Engineer: Which surface of Meteorin-like protein does this 64-residue minibinder cover?

Target: MKATLNWAGVGDALQTSSAPCCPCSDAEVLLAVCTSDFVVRGSIQNVTHAPEQQESTIHLHVSRLYRQKSRVFRPAPEGGGWRGRVATLLECGVRPGRGEFLFTGHMHFGEARLGCAPRFKDFQRMYRDAEERGLNPCEMGTE

Starting binder: GREQAKLDLKETKENLRYLARFRKAAKKDAGNFSKAELEDFFATIEVLKAGFEAHKAELEAYLQ

This is the structural model for those sequences.
């Protein structure tokens, strides 16, 4: 299993997970999509590291923008989607890779911080299964 | 700034209301989920609620 970014939440003091870089559970994903400041479908374009801040910056190409409460993602200059940057922990060891993910997270004083990032096909399954079982997450397209 | 903090506070309160609605929906349709799935939903809701409440308190202190 490739490393998947974990839910970082709104603050570390309230995150009780013993493994902060672990993949989000289905419940964490479903709740993140409706409570996050940004929710996008996209792929990792590049990852840059800032050891002095113990952070990594994930440079995203976004193919579908479901929500952003601030201007995290801006239209790509060449067209065909959006670009943006989100921060995560250096220790999570995020690397560029293939495929699309759903990226969710929150703004912290002007900085976009990553929460859950399941593979997009896994998110689609989670969301559809929840709807069929009577849970209506926020009205969000899954395409 | 102060105006951004007011907007963030409004959004944090909206998230708290959403968590309450989600909890009600999960209870209403509890028969469709296993006990383990429901426990995961409720545990996750409590973690998120605590985080949003702490953030709300930080914003309120800043604005006062």
């Amino acid at each position: 299993m490739k490393a998947t970014l974990n839910w970082a939440g709104v603050g570390d003091a309230l995150q009780t997970s013993s493994a902060p870089c672990c993949p989000c559970s289905d419940a964490e994903v479903l709740l993140a999509v409706c409570t996050s400041d940004f929710v996008v479908r996209g792929s990792i374009q590049n990852v840059t590291h800032a050891p002095e801040q113990q952070e990594s910056t994930i440079h995203l190409h976004v193919s579908r923008l479901y929500r952003q409460k601030s201007r995290v993602f801006r239209p790509a200059p060449e067209g065909g989607g959006w670009r943006g940057r989100v921060a995560t922990l250096l220790e999570c060891g995020v690397r560029p890779g293939r495929g699309e993910f759903l990226f969710t997270g929150h703004m912290h004083f002007g900085e976009a911080r990553l929460g859950c990032a399941p593979r997009f096909k896994d998110f689609q399954r989670m969301y559809r299964d929840a709807e069929e079982r009577g849970l209506n997450p926020c009205e969000m397209g899954t395409e | 700034g102060r105006e951004q903090a007011k907007l963030d506070l409004k959004e944090t309160k909206e998230n708290l209301r959403y968590l309450a609605r989600f909890r009600k929906a999960a209870k209403k349709d509890a028969g469709n989920f296993s006990k383990a799935e429901l426990e995961d939903f409720f545990a996750t809701i409590e973690v998120l609620k605590a985080g949003f409440e702490a953030h709300k308190a930080e914003l309120e202190a800043y604005l006062q």

Analyst: Its two helices lie over the target helix carrying L31 and T35, reaching target R133 and L135 on one side and K69 and H106 on the other. All structures and binding changes here are computed predictions, unconfirmed by measurement.

Engineer: What does N32Y do to the binder?

Analyst: N32 rests against target R133 and hydrogen-bonds to its backbone. Predicted affinity falls sharply with tyrosine. The ring still touches R133, but the bond disappears and binder D29 leaves target G134, suggesting a poor fit for bulk. The start remains the running best.

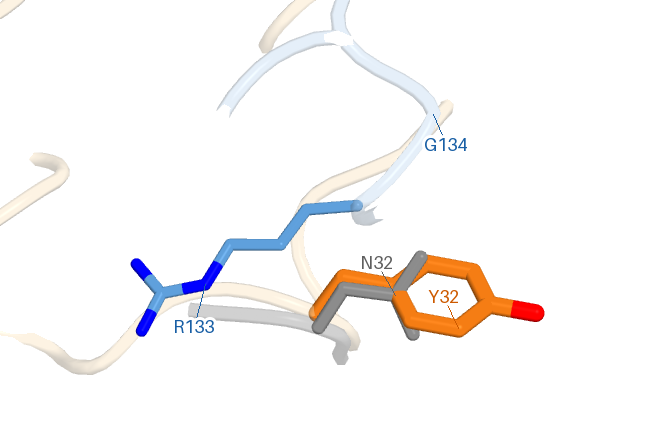
N32Y, with the old side chain gray, the new one orange, and target R133 and G134 blue. The close-ups each come from a single predicted structure, whose polar contacts are dashed; the text goes by what most predictions agree on, which may be fewer bonds.

Engineer: And D29N, where the aspartate touches target G134?

Analyst: It is predicted to stabilize the complex and becomes the running best. Asparagine adds a hydrogen bond to the G134 backbone. Either that bond or removing the negative charge could explain the gain.

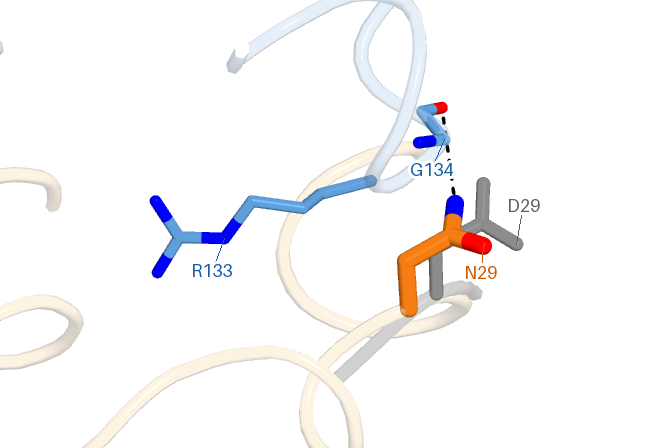
D29N beside target R133 and G134.

Engineer: Binder F52, on the second helix, lies against target T35 and H106. What about F52Q?

Analyst: Predicted affinity falls, so phenylalanine stays. Glutamine makes no lasting target contact, and although binder A25 now meets target L135, that apparently cannot replace the aromatic packing.

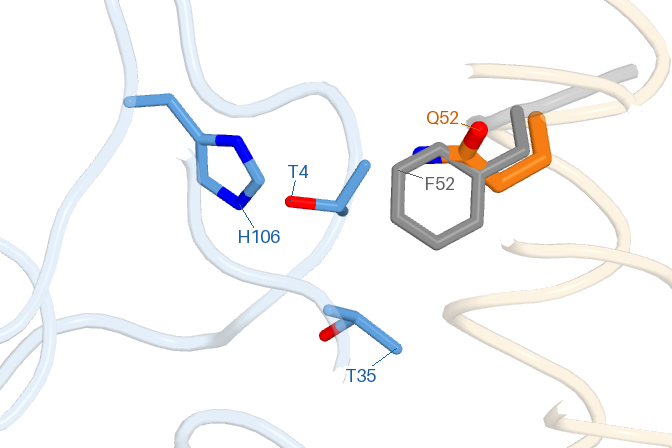
F52Q with target T4, T35 and H106.

Engineer: One turn away, L48 touches target L31. How does L48F fare?

Analyst: Predicted affinity is about level, and the mutation is set aside. The ring spans target E28, L31 and A32, but binder D40 loses target S25 and A27, and binder F41 loses target L30. Gains and losses may cancel.

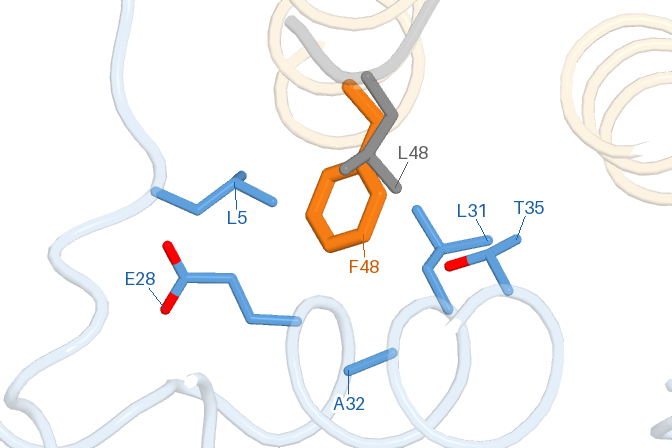
L48F among target L5, E28, L31, A32 and T35.

Engineer: What about F22N, on the first helix?

Analyst: F22 sits against target L31 and L135, and replacing it is predicted to destabilize the complex. Asparagine keeps L31 and bonds to the backbone of target N136, but lets go of L135. These leucines probably prefer the hydrophobic ring, which is retained.

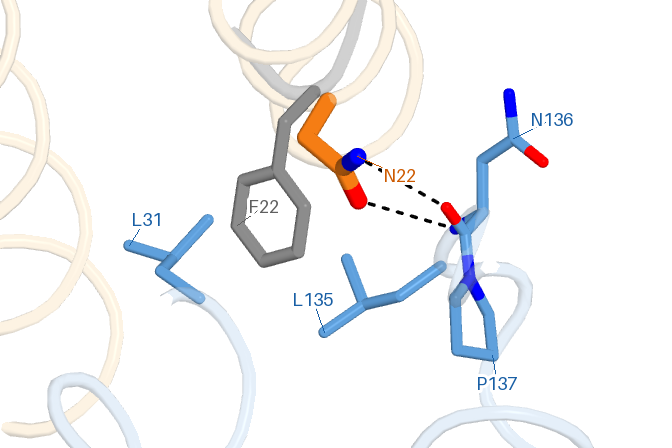
F22N near target L31, L135, N136 and P137.

Engineer: In the binder's loop, F33 contacts target R133 and L135. What follows from F33D?

Analyst: A large drop in predicted affinity, so F33 stays. Aspartate only grazes those residues, the binder shifts, and its N29 contact with target G134 and N32 bond to R133 disappear. The ring likely anchors this whole end.

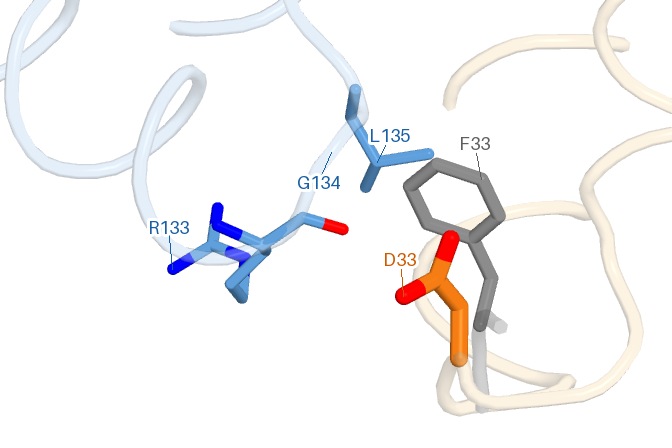
F33D with target R133, G134 and L135, the old binder overlaid on the new pose.

Engineer: Suppose N15L, L19Y and E37W come together.

Analyst: N15 hydrogen-bonds to the backbone of target T35, L19 skims target L31 and T35, and E37 forms a salt bridge with target R133. This mutant is predicted to destabilize the complex greatly and is dropped. In a shifted pose, binder Y19 meets target L31 and binder W37 reaches target D26, L30 and L135, but both original polar links are gone. Their loss may matter, though no single mutation can be blamed.

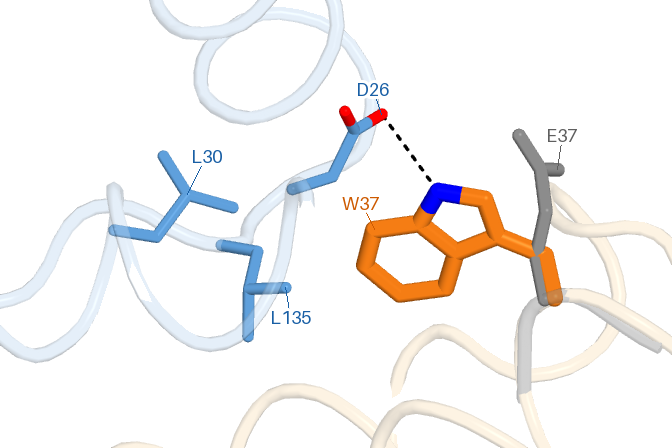
E37W with target D26, L30 and L135, the old binder overlaid on the new pose.

Engineer: Binder D8 has no stable target contact. What does D8E do?

Analyst: Predicted affinity rises, and D8E joins D29N in the running best. Glutamate lies along target M107, H108 and F109 and hydrogen-bonds to the backbone at F109 and G110. The pose shifts, bringing binder Q4 to target S70 and binder H55 to target H108. With the charge unchanged, the extra methylene probably supplies the necessary reach.

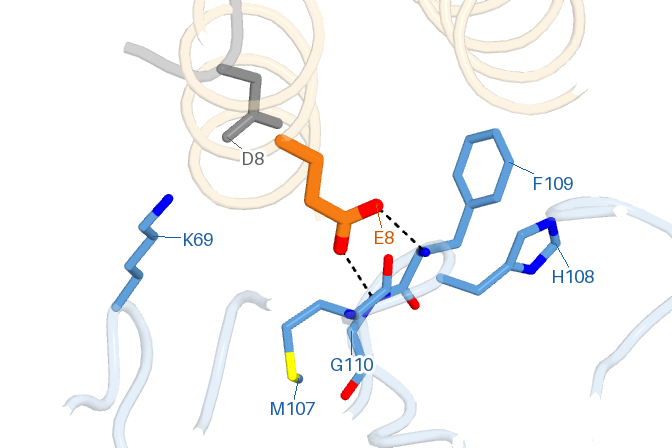
D8E with target K69, M107, H108, F109 and G110.

Engineer: How about N29L, given that N29 bonds to target G134?

Analyst: Predicted affinity hardly moves, and asparagine stays. Leucine touches target G134 and L135 without that hydrogen bond. Since both neutral residues serve, the earlier gain may owe more to removing aspartate's charge, or leucine's packing may replace the bond.

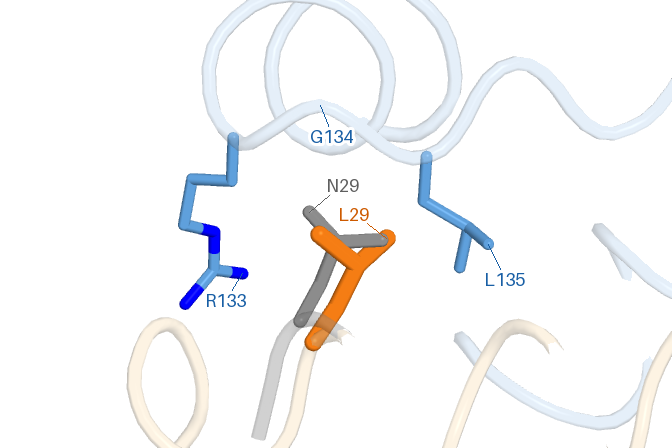
N29L beside target R133, G134 and L135.

Engineer: Binder H55 now rests on target H108 and F109. And H55Y?

Analyst: The complex is predicted to be about as stable, so H55 remains. Tyrosine keeps both contacts and bonds to the F109 backbone, while binder E58 loses its bond to H108, plausibly an even trade.

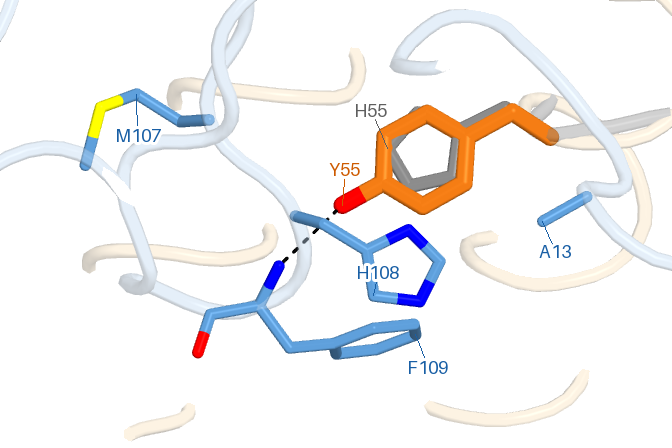
H55Y with target A13, M107, H108 and F109.

Engineer: What happens with G51V, F52Q and H55L combined?

Analyst: G51 is only marginally in contact with target A13 and L14, whereas F52 covers target T35 and H106, and H55 covers target H108 and F109. Predicted affinity falls steeply, and none is kept. Valine finds no steady partner, glutamine only brushes H106, and leucine scarcely reaches H108. Losing both rings probably loosens this stretch. F52Q is unfavorable alone, but the shares here are uncertain.

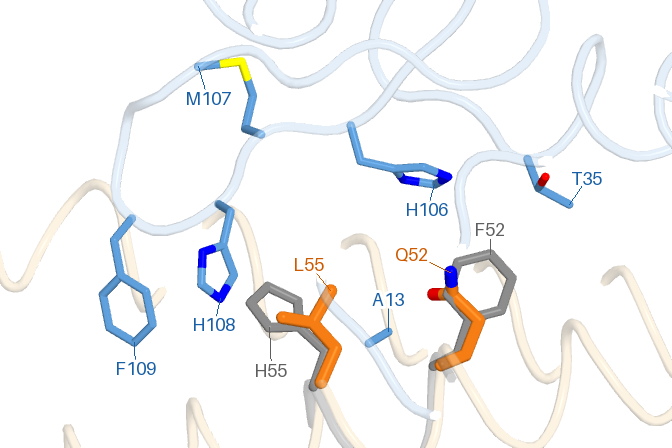
H55L and F52Q with target A13, T35, H106, M107, H108 and F109.

Engineer: And Y18I, where the tyrosine lies against target C34 and T35?

Analyst: There is little change in predicted affinity, and the running best stands. Isoleucine holds both contacts, and binder F22 also reaches C34, so an aromatic ring seems unnecessary at position 18.

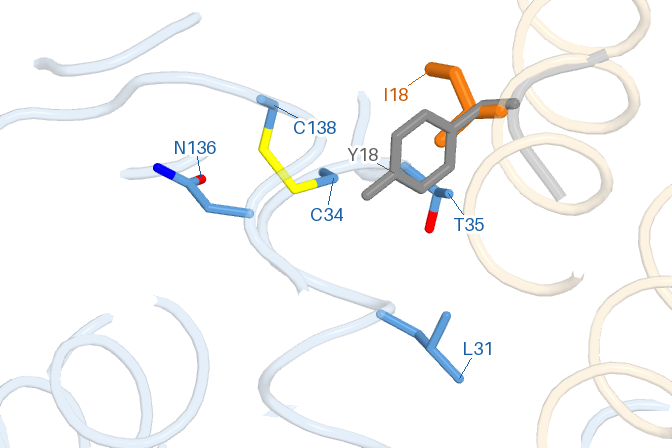
Y18I near target L31, C34, T35, N136 and C138.

Engineer: Binder Y62 touches target F109. What about Y62W?

Analyst: Predicted affinity holds steady, so tyrosine stays. Tryptophan meets the same residue, and its larger ring apparently adds nothing useful.

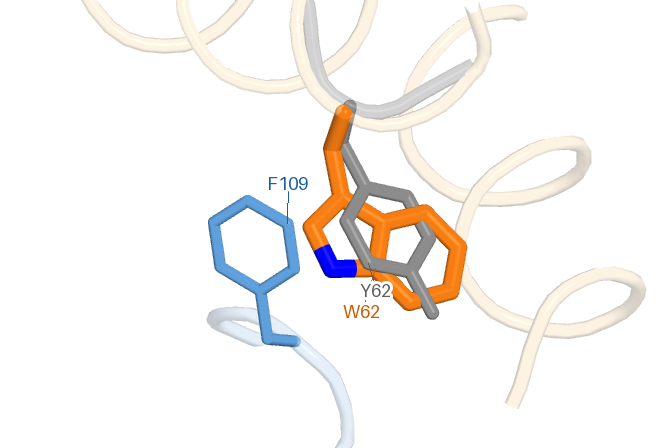
Y62W beside target F109.

Engineer: What of A25L, where the alanine just grazes target L135?

Analyst: It is predicted neither to stabilize nor to destabilize the complex appreciably, and is left out. Leucine makes fuller contact with L135; the contacts do not explain why that brings no benefit.

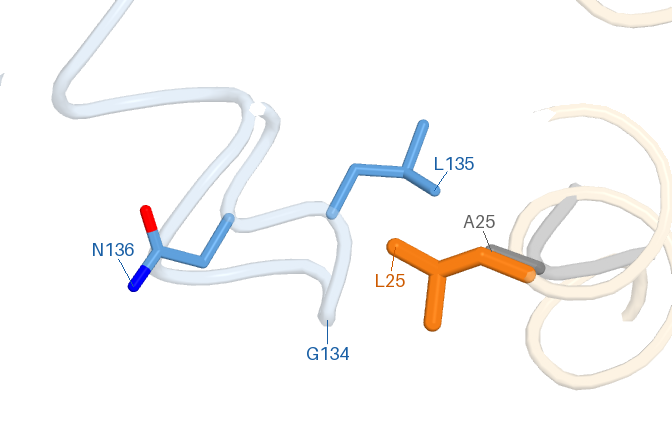
A25L with target G134, L135 and N136.

Engineer: How do E8Q, E11K and N15I fare together?

Analyst: E8 bonds to the target backbone at F109 and G110, E11 now forms a salt bridge with target K69, and N15 bonds to target T35. The mutant is predicted to destabilize the complex severely and is discarded. The pose shifts: glutamine and lysine bond to the backbone of target M107, lysine pairs with target D37, and isoleucine merely touches T35. These links apparently cannot replace the original network, although the mutations' effects are inseparable.

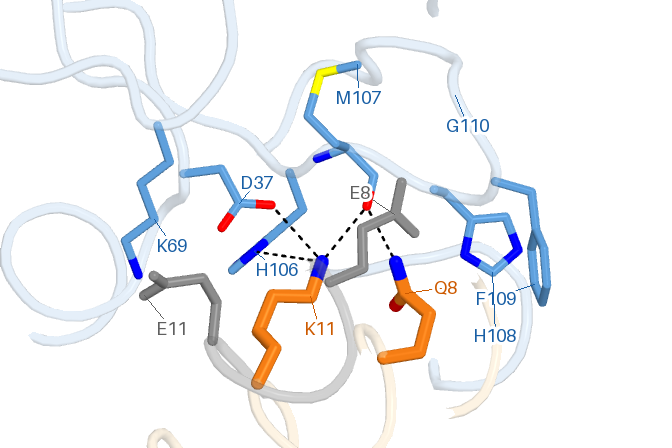
E8Q and E11K with target D37, K69 and H106 through G110.

Engineer: And G51I alone, at the glycine that skims target A13 and L14?

Analyst: Predicted affinity is essentially unchanged, and glycine stays. Isoleucine gains no lasting target contact, suggesting that this position tolerates bulk without using it.

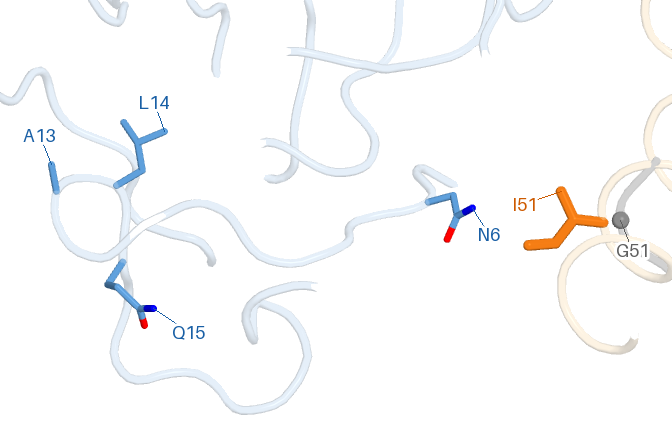
G51I near target N6, A13, L14 and Q15.

Engineer: What about E11N, Y18T and L48F together?

Analyst: E11 pairs with target K69, Y18 contacts target C34 and T35, and L48 touches target L31. Predicted affinity rises, and all three enter the running best. Asparagine touches K69 without the salt bridge, threonine keeps T35, and phenylalanine spans target E28, L31 and A32. Binder L19 gains target L31, and binder F22 gains target L30 and C34. Closer packing around the target helix may be responsible, but L48F alone is neutral in an earlier background, and no mutation can take sole credit.

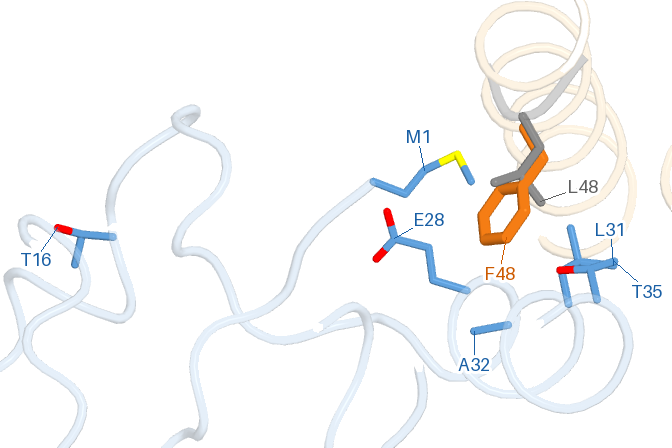
L48F with target M1, T16, E28, L31, A32 and T35.

Engineer: Which design is best overall?

Analyst: The one carrying D8E, E11N, Y18T, D29N and L48F, whose predicted affinity is far above the start's: GREQAKLELKNTKENLRTLARFRKAAKKNAGNFSKAELEDFFATIEVFKAGFEAHKAELEAYLQ

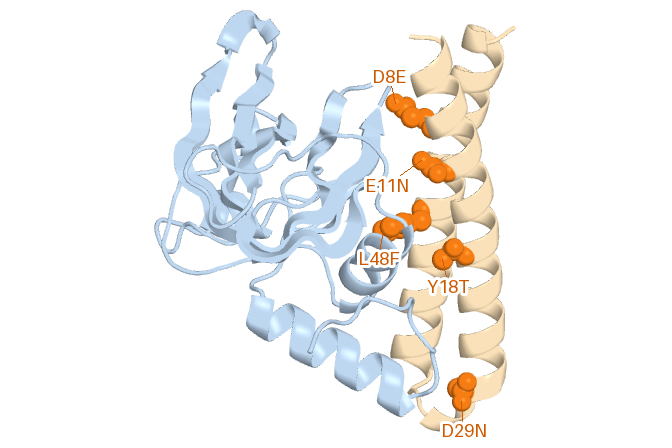
The final complex, with the target pale blue, the binder pale orange, and side chains that differ from the start as orange spheres.

Engineer: So what does this target want from a binder?

Analyst: The predictions favor hydrophobic cover over target L31 and its neighbors, supplied by binder L19, F22, F41, I45 and F48. They also favor phenylalanine at binder position 33, against target R133 and L135, and at 52, against target T35 and H106.

Around that core, they favor polar side chains that reach the target backbone: glutamate at 8 for target F109 and G110, asparagine at 32 for target R133, and possibly asparagine at 15 for target T35, though that evidence comes only from combined mutations. Position 29 does better with asparagine or leucine than with aspartate.

Avoid polar replacements for the rings at 22, 33 and 52, tyrosine at 32, and stripping several hydrogen bonds or salt bridges at once. Extra bulk at 25, 51, 55 or 62 brings no predicted gain.